Substitutions in a minibinder against a ricin B lectin domain

The target, a ricin B lectin domain-containing protein from Agaricomycetes, posed a problem of mixed chemistry. Its site set exposed leucines among polar and charged groups, mostly on strands and loops, so a binder had to cover nonpolar surface while finding partners for any polar atoms it cut off from water. All structures and binding outcomes here were predicted by a model, and none was measured in an assay.

Target sequence: MPIATGLYIIKNVKQTNIAALADPNDGSPLAANARSYGDDEKWNVSLLGNGKYTIRNLQQASFANAGNRASAGATVEGRAQQQQWEIQETRVKGQYTIATTDSRIYWGLADDQPGTPIELSTSATDTRNWWSFERA

Starting 91-residue minibinder: YYYYYDYYEYQSEEYQKQQMELILEMFEQSAKEQWERNKEKGEEAREAIAKMFEKRAKKYAKQFSPKIRREFFMRFRMMMMRLMMMMMAQQ

This is the structural model for those sequences.
């Protein structure tokens, strides 16, 4: 049940807020907000031939990127340089993890406050680290 | 390693064409929404929206080889012109 290439809203399962990127500058953090339907909340999610994904903000054209030394606690950022991600369905249909390809550390969202940064987290079973993809 | 870096930057031609189709579709939908939200603000707002999409198009186009990039910009400009004419006809 892989995610098909397309334009999506990326919603946190636990917190329900939507991934967004407000700033085009390299290193700007991805953060989550209540749905506002702006282009900064829409993501080109593209399945590559190797089964991995790129995730690119519609408004900013930046790729979601955790940098070179991705570890737990690192913020997912927007950058011109792409990074590949693993998107895998959890035990719950329609809910997915988004992970680094080398260390399997997951996008996570700690709370439901507007603007909370999306940070890498180690748990594959914490629903704060699970996401749904809604066609935009 | 030079070859490795160039290969990594450009995906297959089939992938690039699929991305071009998707991006043009996304831009058309977004541009229609932006112009609809701003239709009361006049010509300066329409010009600003067009400039915004040109900047986005340039950033997205970096993923394309020179051949695909030329086709992308031709189709992008045709799309933006069609949208502008359609919006002016609705006034």

Each variant was made from, and compared with, the best design so far, called the parent. All substitutions were in the binder.

With L22E and E33V, binding to the target dropped sharply, per the model. On binder helix 2, L22 had grazed target T5, G6 and N44, while E33 had formed a salt bridge with target K42 despite lying near target D39. The variant had no dependable pose, so the lost bridge and the new charge were only possible causes.

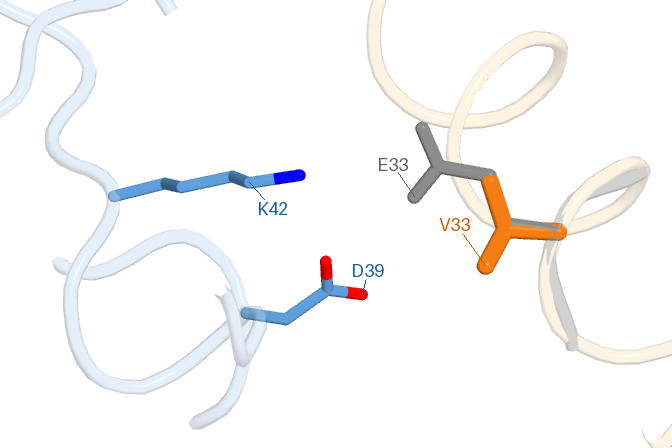
E33V by target D39 and K42, with the old side chain gray, the new one orange and target residues blue. In every panel, a dashed line is a polar contact in that particular model; a bond that most other predictions lack is treated as absent in the text.

Predicted affinity after Q19M and M26Y stood far below the parent's. On helix 2, Q19 had hydrogen-bonded to target S46, and M26 had rested against target L7, N44 and L58. The model could not place the variant reliably. Methionine lacks glutamine's amide, and a rigid tyrosine may have fitted poorly where a flexible chain had lain.

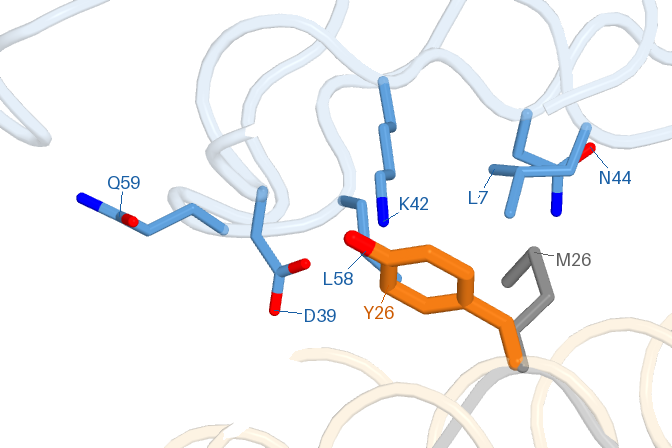
M26Y, overlaid on the parent's pose, near target L7, N44 and L58.

By the model's reckoning, the K59N and Y60R variant was a much weaker binder, with no settled pose. Both original helix 3 residues had contacted target R56 and A61, and Y60 had also hydrogen-bonded to the backbone of target N57. Replacing its ring with a positive charge beside a target arginine plausibly caused repulsion.

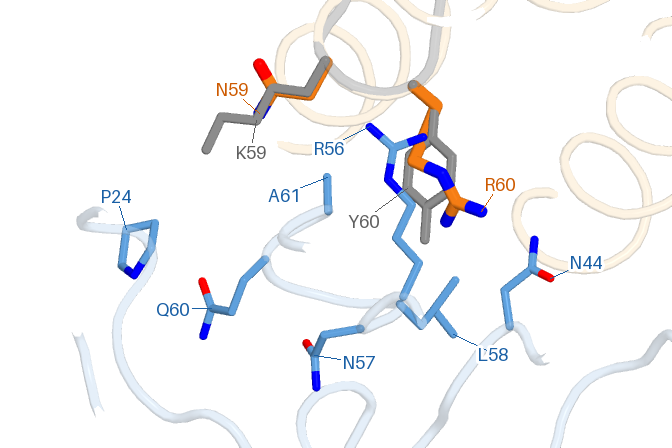
Y60R and K59N, overlaid on the parent's pose, near target R56, N57 and A61.

I23N and S30A were tried, and modelled binding fell steeply, leaving the pose uncertain. On helix 2, I23 had only brushed target N44, while S30 had hydrogen-bonded to target D39. Alanine has no hydroxyl for that bond, and asparagine might separately have destabilized the helix.

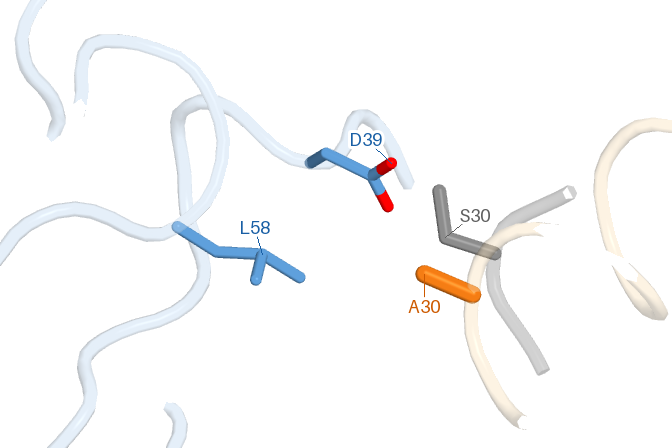
S30A beside target D39 and L58.

After Q19F and Q63N, computed affinity lay far below the parent's, and no clear pose emerged. Q63, on helix 3, had made only slight contact with target R56. Losing the hydrogen bond from Q19 to target S46 seemed the likelier cost, though neither substitution was tested alone.

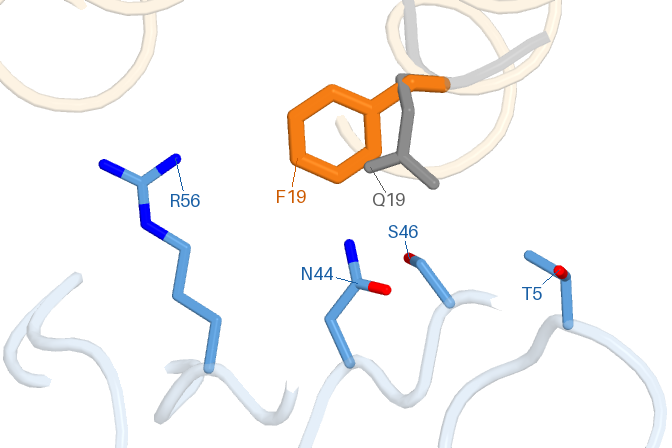
Q19F, overlaid on the parent's pose, near target N44 and S46.

The model rated the Y8F and L22Y variant a much weaker binder and could not position it with confidence. Y8, on helix 1, had made no lasting target contact, and L22 had just reached target T5, G6 and N44. Such light contacts explained little, although tyrosine may have been too bulky at position 22.

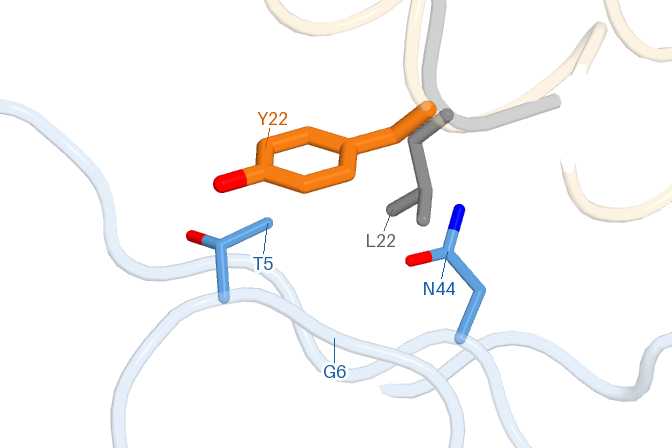
L22Y beside target T5, G6 and N44.

With Y15F and K59R, predicted binding held about steady, and the parent was retained. F15, on helix 2, lay against target L48 as the tyrosine had, suggesting that the hydroxyl was dispensable. R59 kept the backbone hydrogen bond to target R56 and the contact with target A61. It also reached target P24 and hydrogen-bonded to the backbone of target Q60, without evident net benefit.

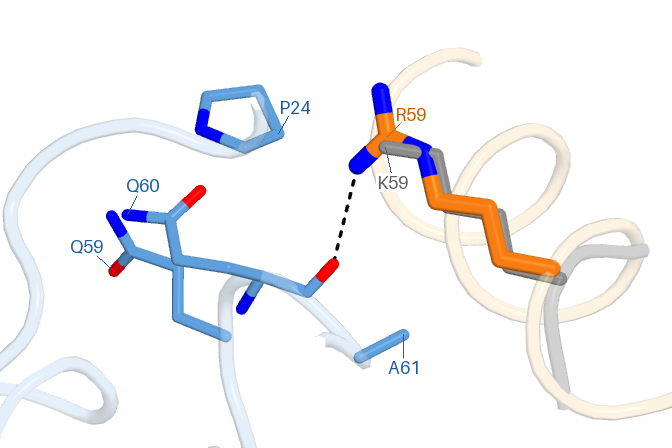
K59R beside target P24, Q60 and A61.

Expected affinity after F27I and S30K stood far below the parent's, with the pose unresolved. On helix 2, F27 had covered target L58, and S30 had hydrogen-bonded to target D39. Lysine might seem to suit an aspartate, but it is much longer than serine, and target K42 lay nearby. Isoleucine may also have covered the leucine less well than a ring.

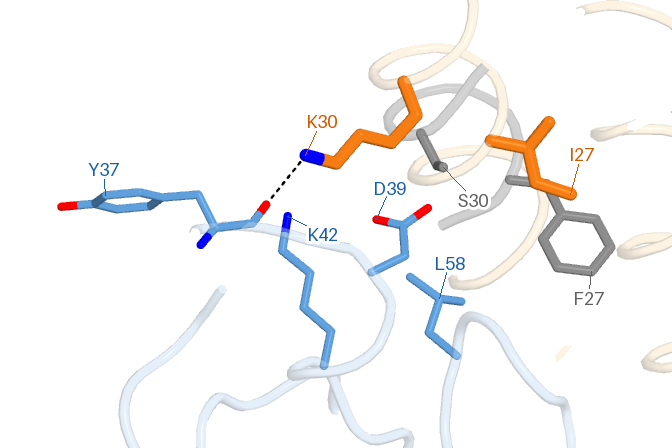
S30K and F27I beside target D39, K42 and L58.

The Y8D and R56K variant was, by the model's estimate, a far weaker binder with no reliable pose. Binder R56, on helix 3, had lain against target D39 and Q59 and formed a salt bridge with the aspartate. Lysine kept the charge but lacked the flat guanidinium group. That may have mattered, but Y8, though it had no steady target contact, could not be ruled out.

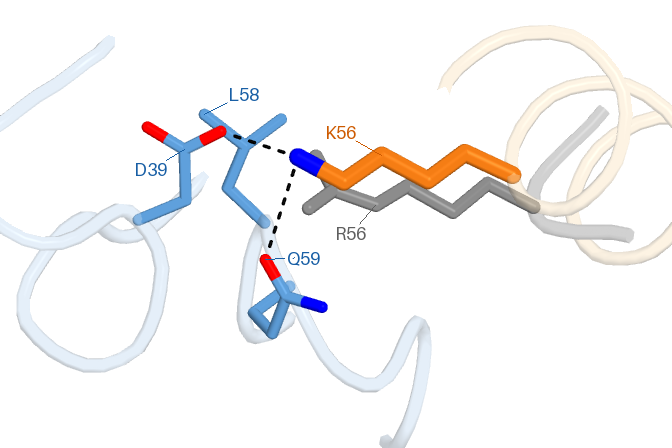
Binder R56K beside target D39 and Q59.

L22V and Q63D were tried, and binding rose, per the model. V22 still brushed target T5 and N44 but no longer G6. D63 turned a glancing contact with target R56 into a salt bridge, and binder Y60 gained a hydrogen bond to the backbone of target L58. The charge pair, the smaller side chain or both may have helped. This variant became the parent.

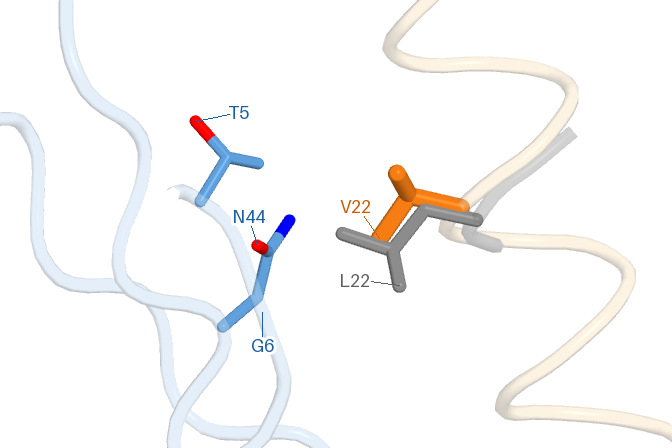
L22V beside target T5, G6 and N44.

Predicted affinity after E9S and S30N fell far below that of the new parent. On helix 1, S9 lost the faint contact that E9 had made with target G49. N30 still hydrogen-bonded to target D39 and now touched target L58, but binder M26 left that leucine, and binder Y10 lost a hydrogen bond to target Q82. The larger asparagine may have preserved its own bond while disturbing the surrounding fit.

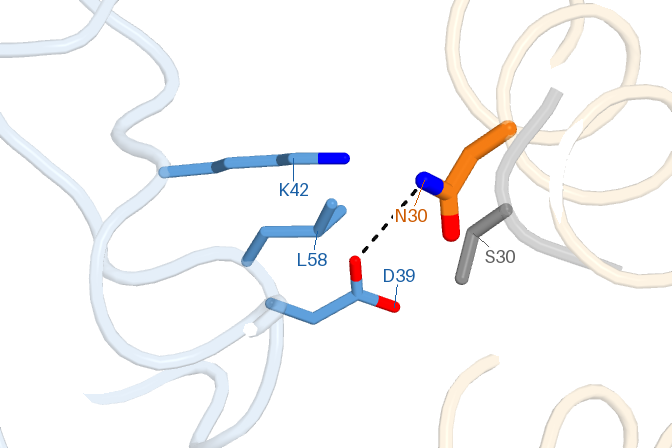
S30N beside target D39, K42 and L58.

By the model's reckoning, the R56I and Y60H variant was a weaker binder than the parent. I56 touched target Q59 but gave up the salt bridge to target D39. H60 lay against target R56, L58 and A61, keeping the hydrogen bond to the L58 backbone and losing that to target N57. Binder S30 gained a hydrogen bond to target K42. The missing salt bridge was a plausible cause of the decline.

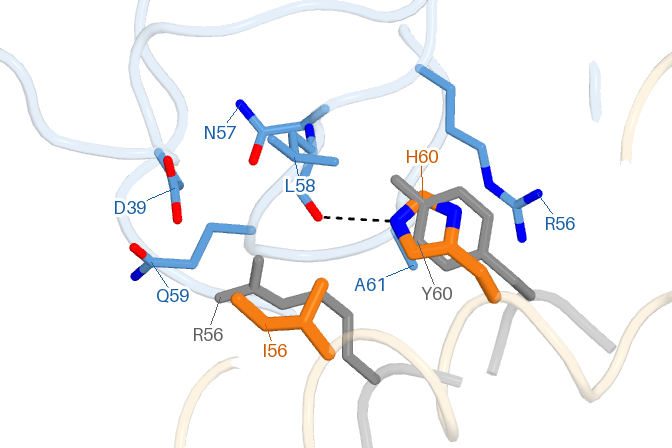
Binder Y60H and R56I beside target D39, R56, L58 and Q59.

With Q29H and R56Q, modelled binding dropped sharply and the pose became doubtful. Q29, on helix 2, had hydrogen-bonded to the backbone of target A136. Neutral glutamine could not replace the charge that binder R56 had offered target D39, although either substitution might have been responsible.

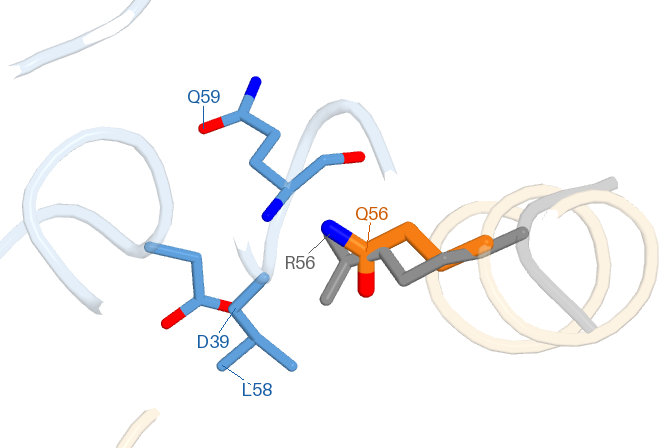
Binder R56Q beside target D39 and Q59.

After Y15S and D63Y, computed affinity stood far below the parent's, without a trustworthy pose. Serine was probably too small to cover target L48 as Y15 had. Tyrosine at position 63 added bulk and removed the charge that had paired with target R56.

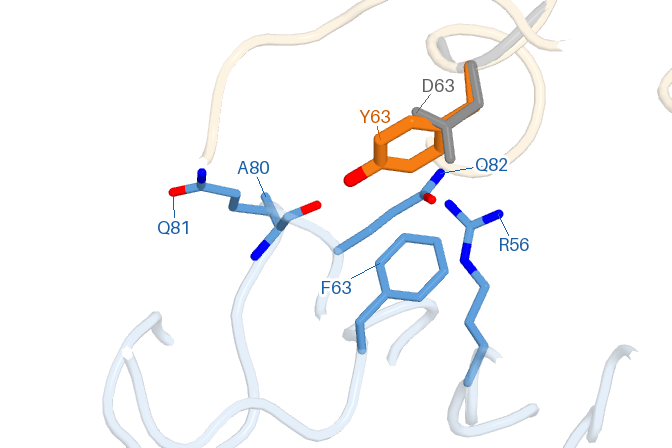
D63Y, overlaid on the parent's pose, near target R56, F63 and Q82.

The model judged the Y60H and K62A variant a stronger binder, and it became the parent. H60 kept the tyrosine's contacts with target R56 and A61 and its hydrogen bond to the target L58 backbone. It lost the bond to target N57 but added packing against L58 and a backbone hydrogen bond to target R56. Position 62, on helix 3, had no steady target contact before or after, though alanine may have stabilized the helix, and neither substitution could be credited alone. The gain came even though binder Y10 lost its bond to target Q82 and binder D63 its salt bridge. It also pointed to R56I as the liability when Y60H was first tried.

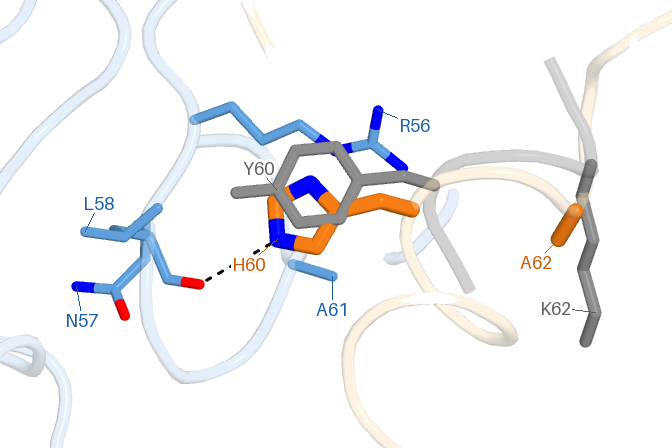
Y60H and K62A with target R56, N57, L58 and A61.

E9Y and Q19F were tried, and predicted binding fell steeply, with no convincing pose. In this parent, E9 had rested on target G49 and hydrogen-bonded to its backbone, while Q19 had bonded to target N44 and S46. Every variant lacking Q19 had fared badly, suggesting that its amide suited these polar strand residues, though a second substitution was always present.

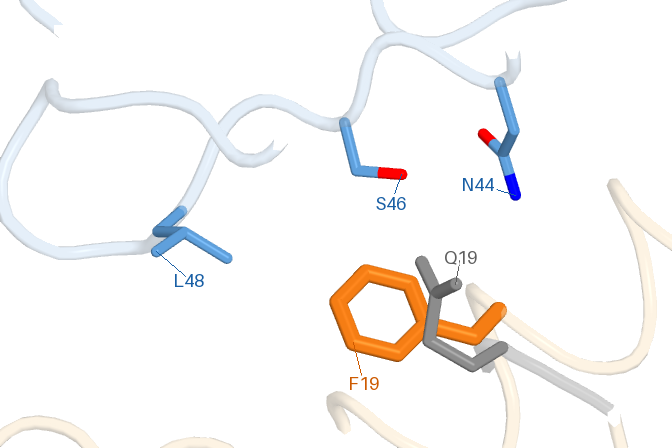
Q19F beside target N44, S46 and L48.

Expected affinity after R46A and D63M stood above the parent's, and both substitutions were carried forward. Binder position 46, on helix 3, made no persistent target contact in either form. D63, already without its salt bridge, had only grazed target F63 and A80, and M63 lightly touched target R56 and Q82. Binder Q34 gained a hydrogen bond to target D39. Removing an unpaired charge or favoring the helix might have helped, but the contacts did not settle the cause.

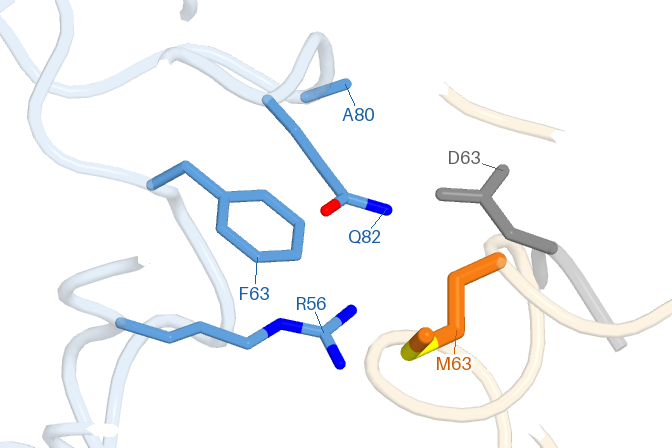
D63M beside target R56, F63, A80 and Q82.

By the model's estimate, the Y8V and Y15L variant was a much weaker binder whose placement was unclear. Y15 had covered target L48, and the earlier tolerance of phenylalanine hinted that a ring was needed there. Yet Y8, despite having no steady target contact, had never been replaced without a large predicted loss, so the cause remained ambiguous.

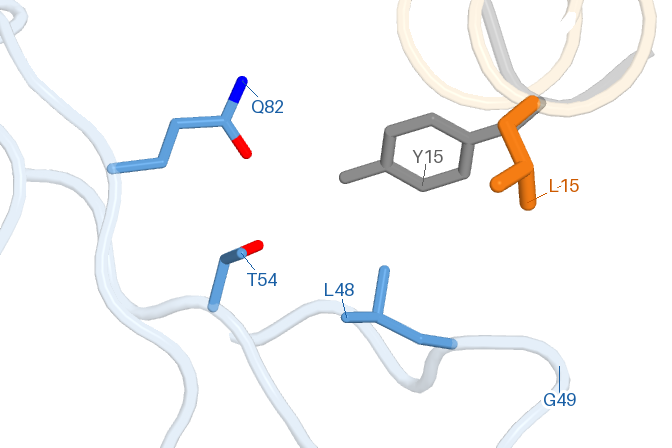
Y15L, overlaid on the parent's pose, near target L48 and G49.

The best design overall carried L22V, R46A, Y60H, K62A and D63M. It was predicted to bind far better than the starting design, and its interface was modelled with confidence.

Final sequence: YYYYYDYYEYQSEEYQKQQMEVILEMFEQSAKEQWERNKEKGEEAAEAIAKMFEKRAKKHAAMFSPKIRREFFMRFRMMMMRLMMMMMAQQ

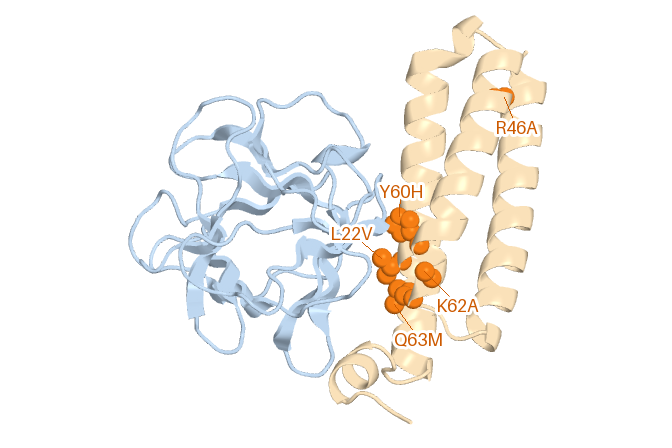
The whole final complex, with the target pale blue, the binder pale orange and side chains that differ from the start as orange spheres.

The predictions favored an interface carried by binder helices 2 and 3, although paired substitutions left each preference an inference. For nonpolar contact, they favored an aromatic ring at binder position 15 against target L48, F27 against target L58, a flexible M26 over target G6, L7 and N44, and a compact V22 by target T5. For polar contact, they favored binder Q19 at target N44 and S46, Q29 at the target A136 backbone, E33 opposite target K42, and the small S30 together with Q34 and binder R56 around target D39. Histidine or tyrosine suited binder position 60 beside target R56 and A61, lysine or arginine served at 59, and 63 needed no charge. The changes to avoid in the binder, by these predictions, were losing the ring at 15, the amide at 19 or the arginine at 56, replacing S30 or Y8, and placing glutamate or tyrosine at 22 or arginine at 60.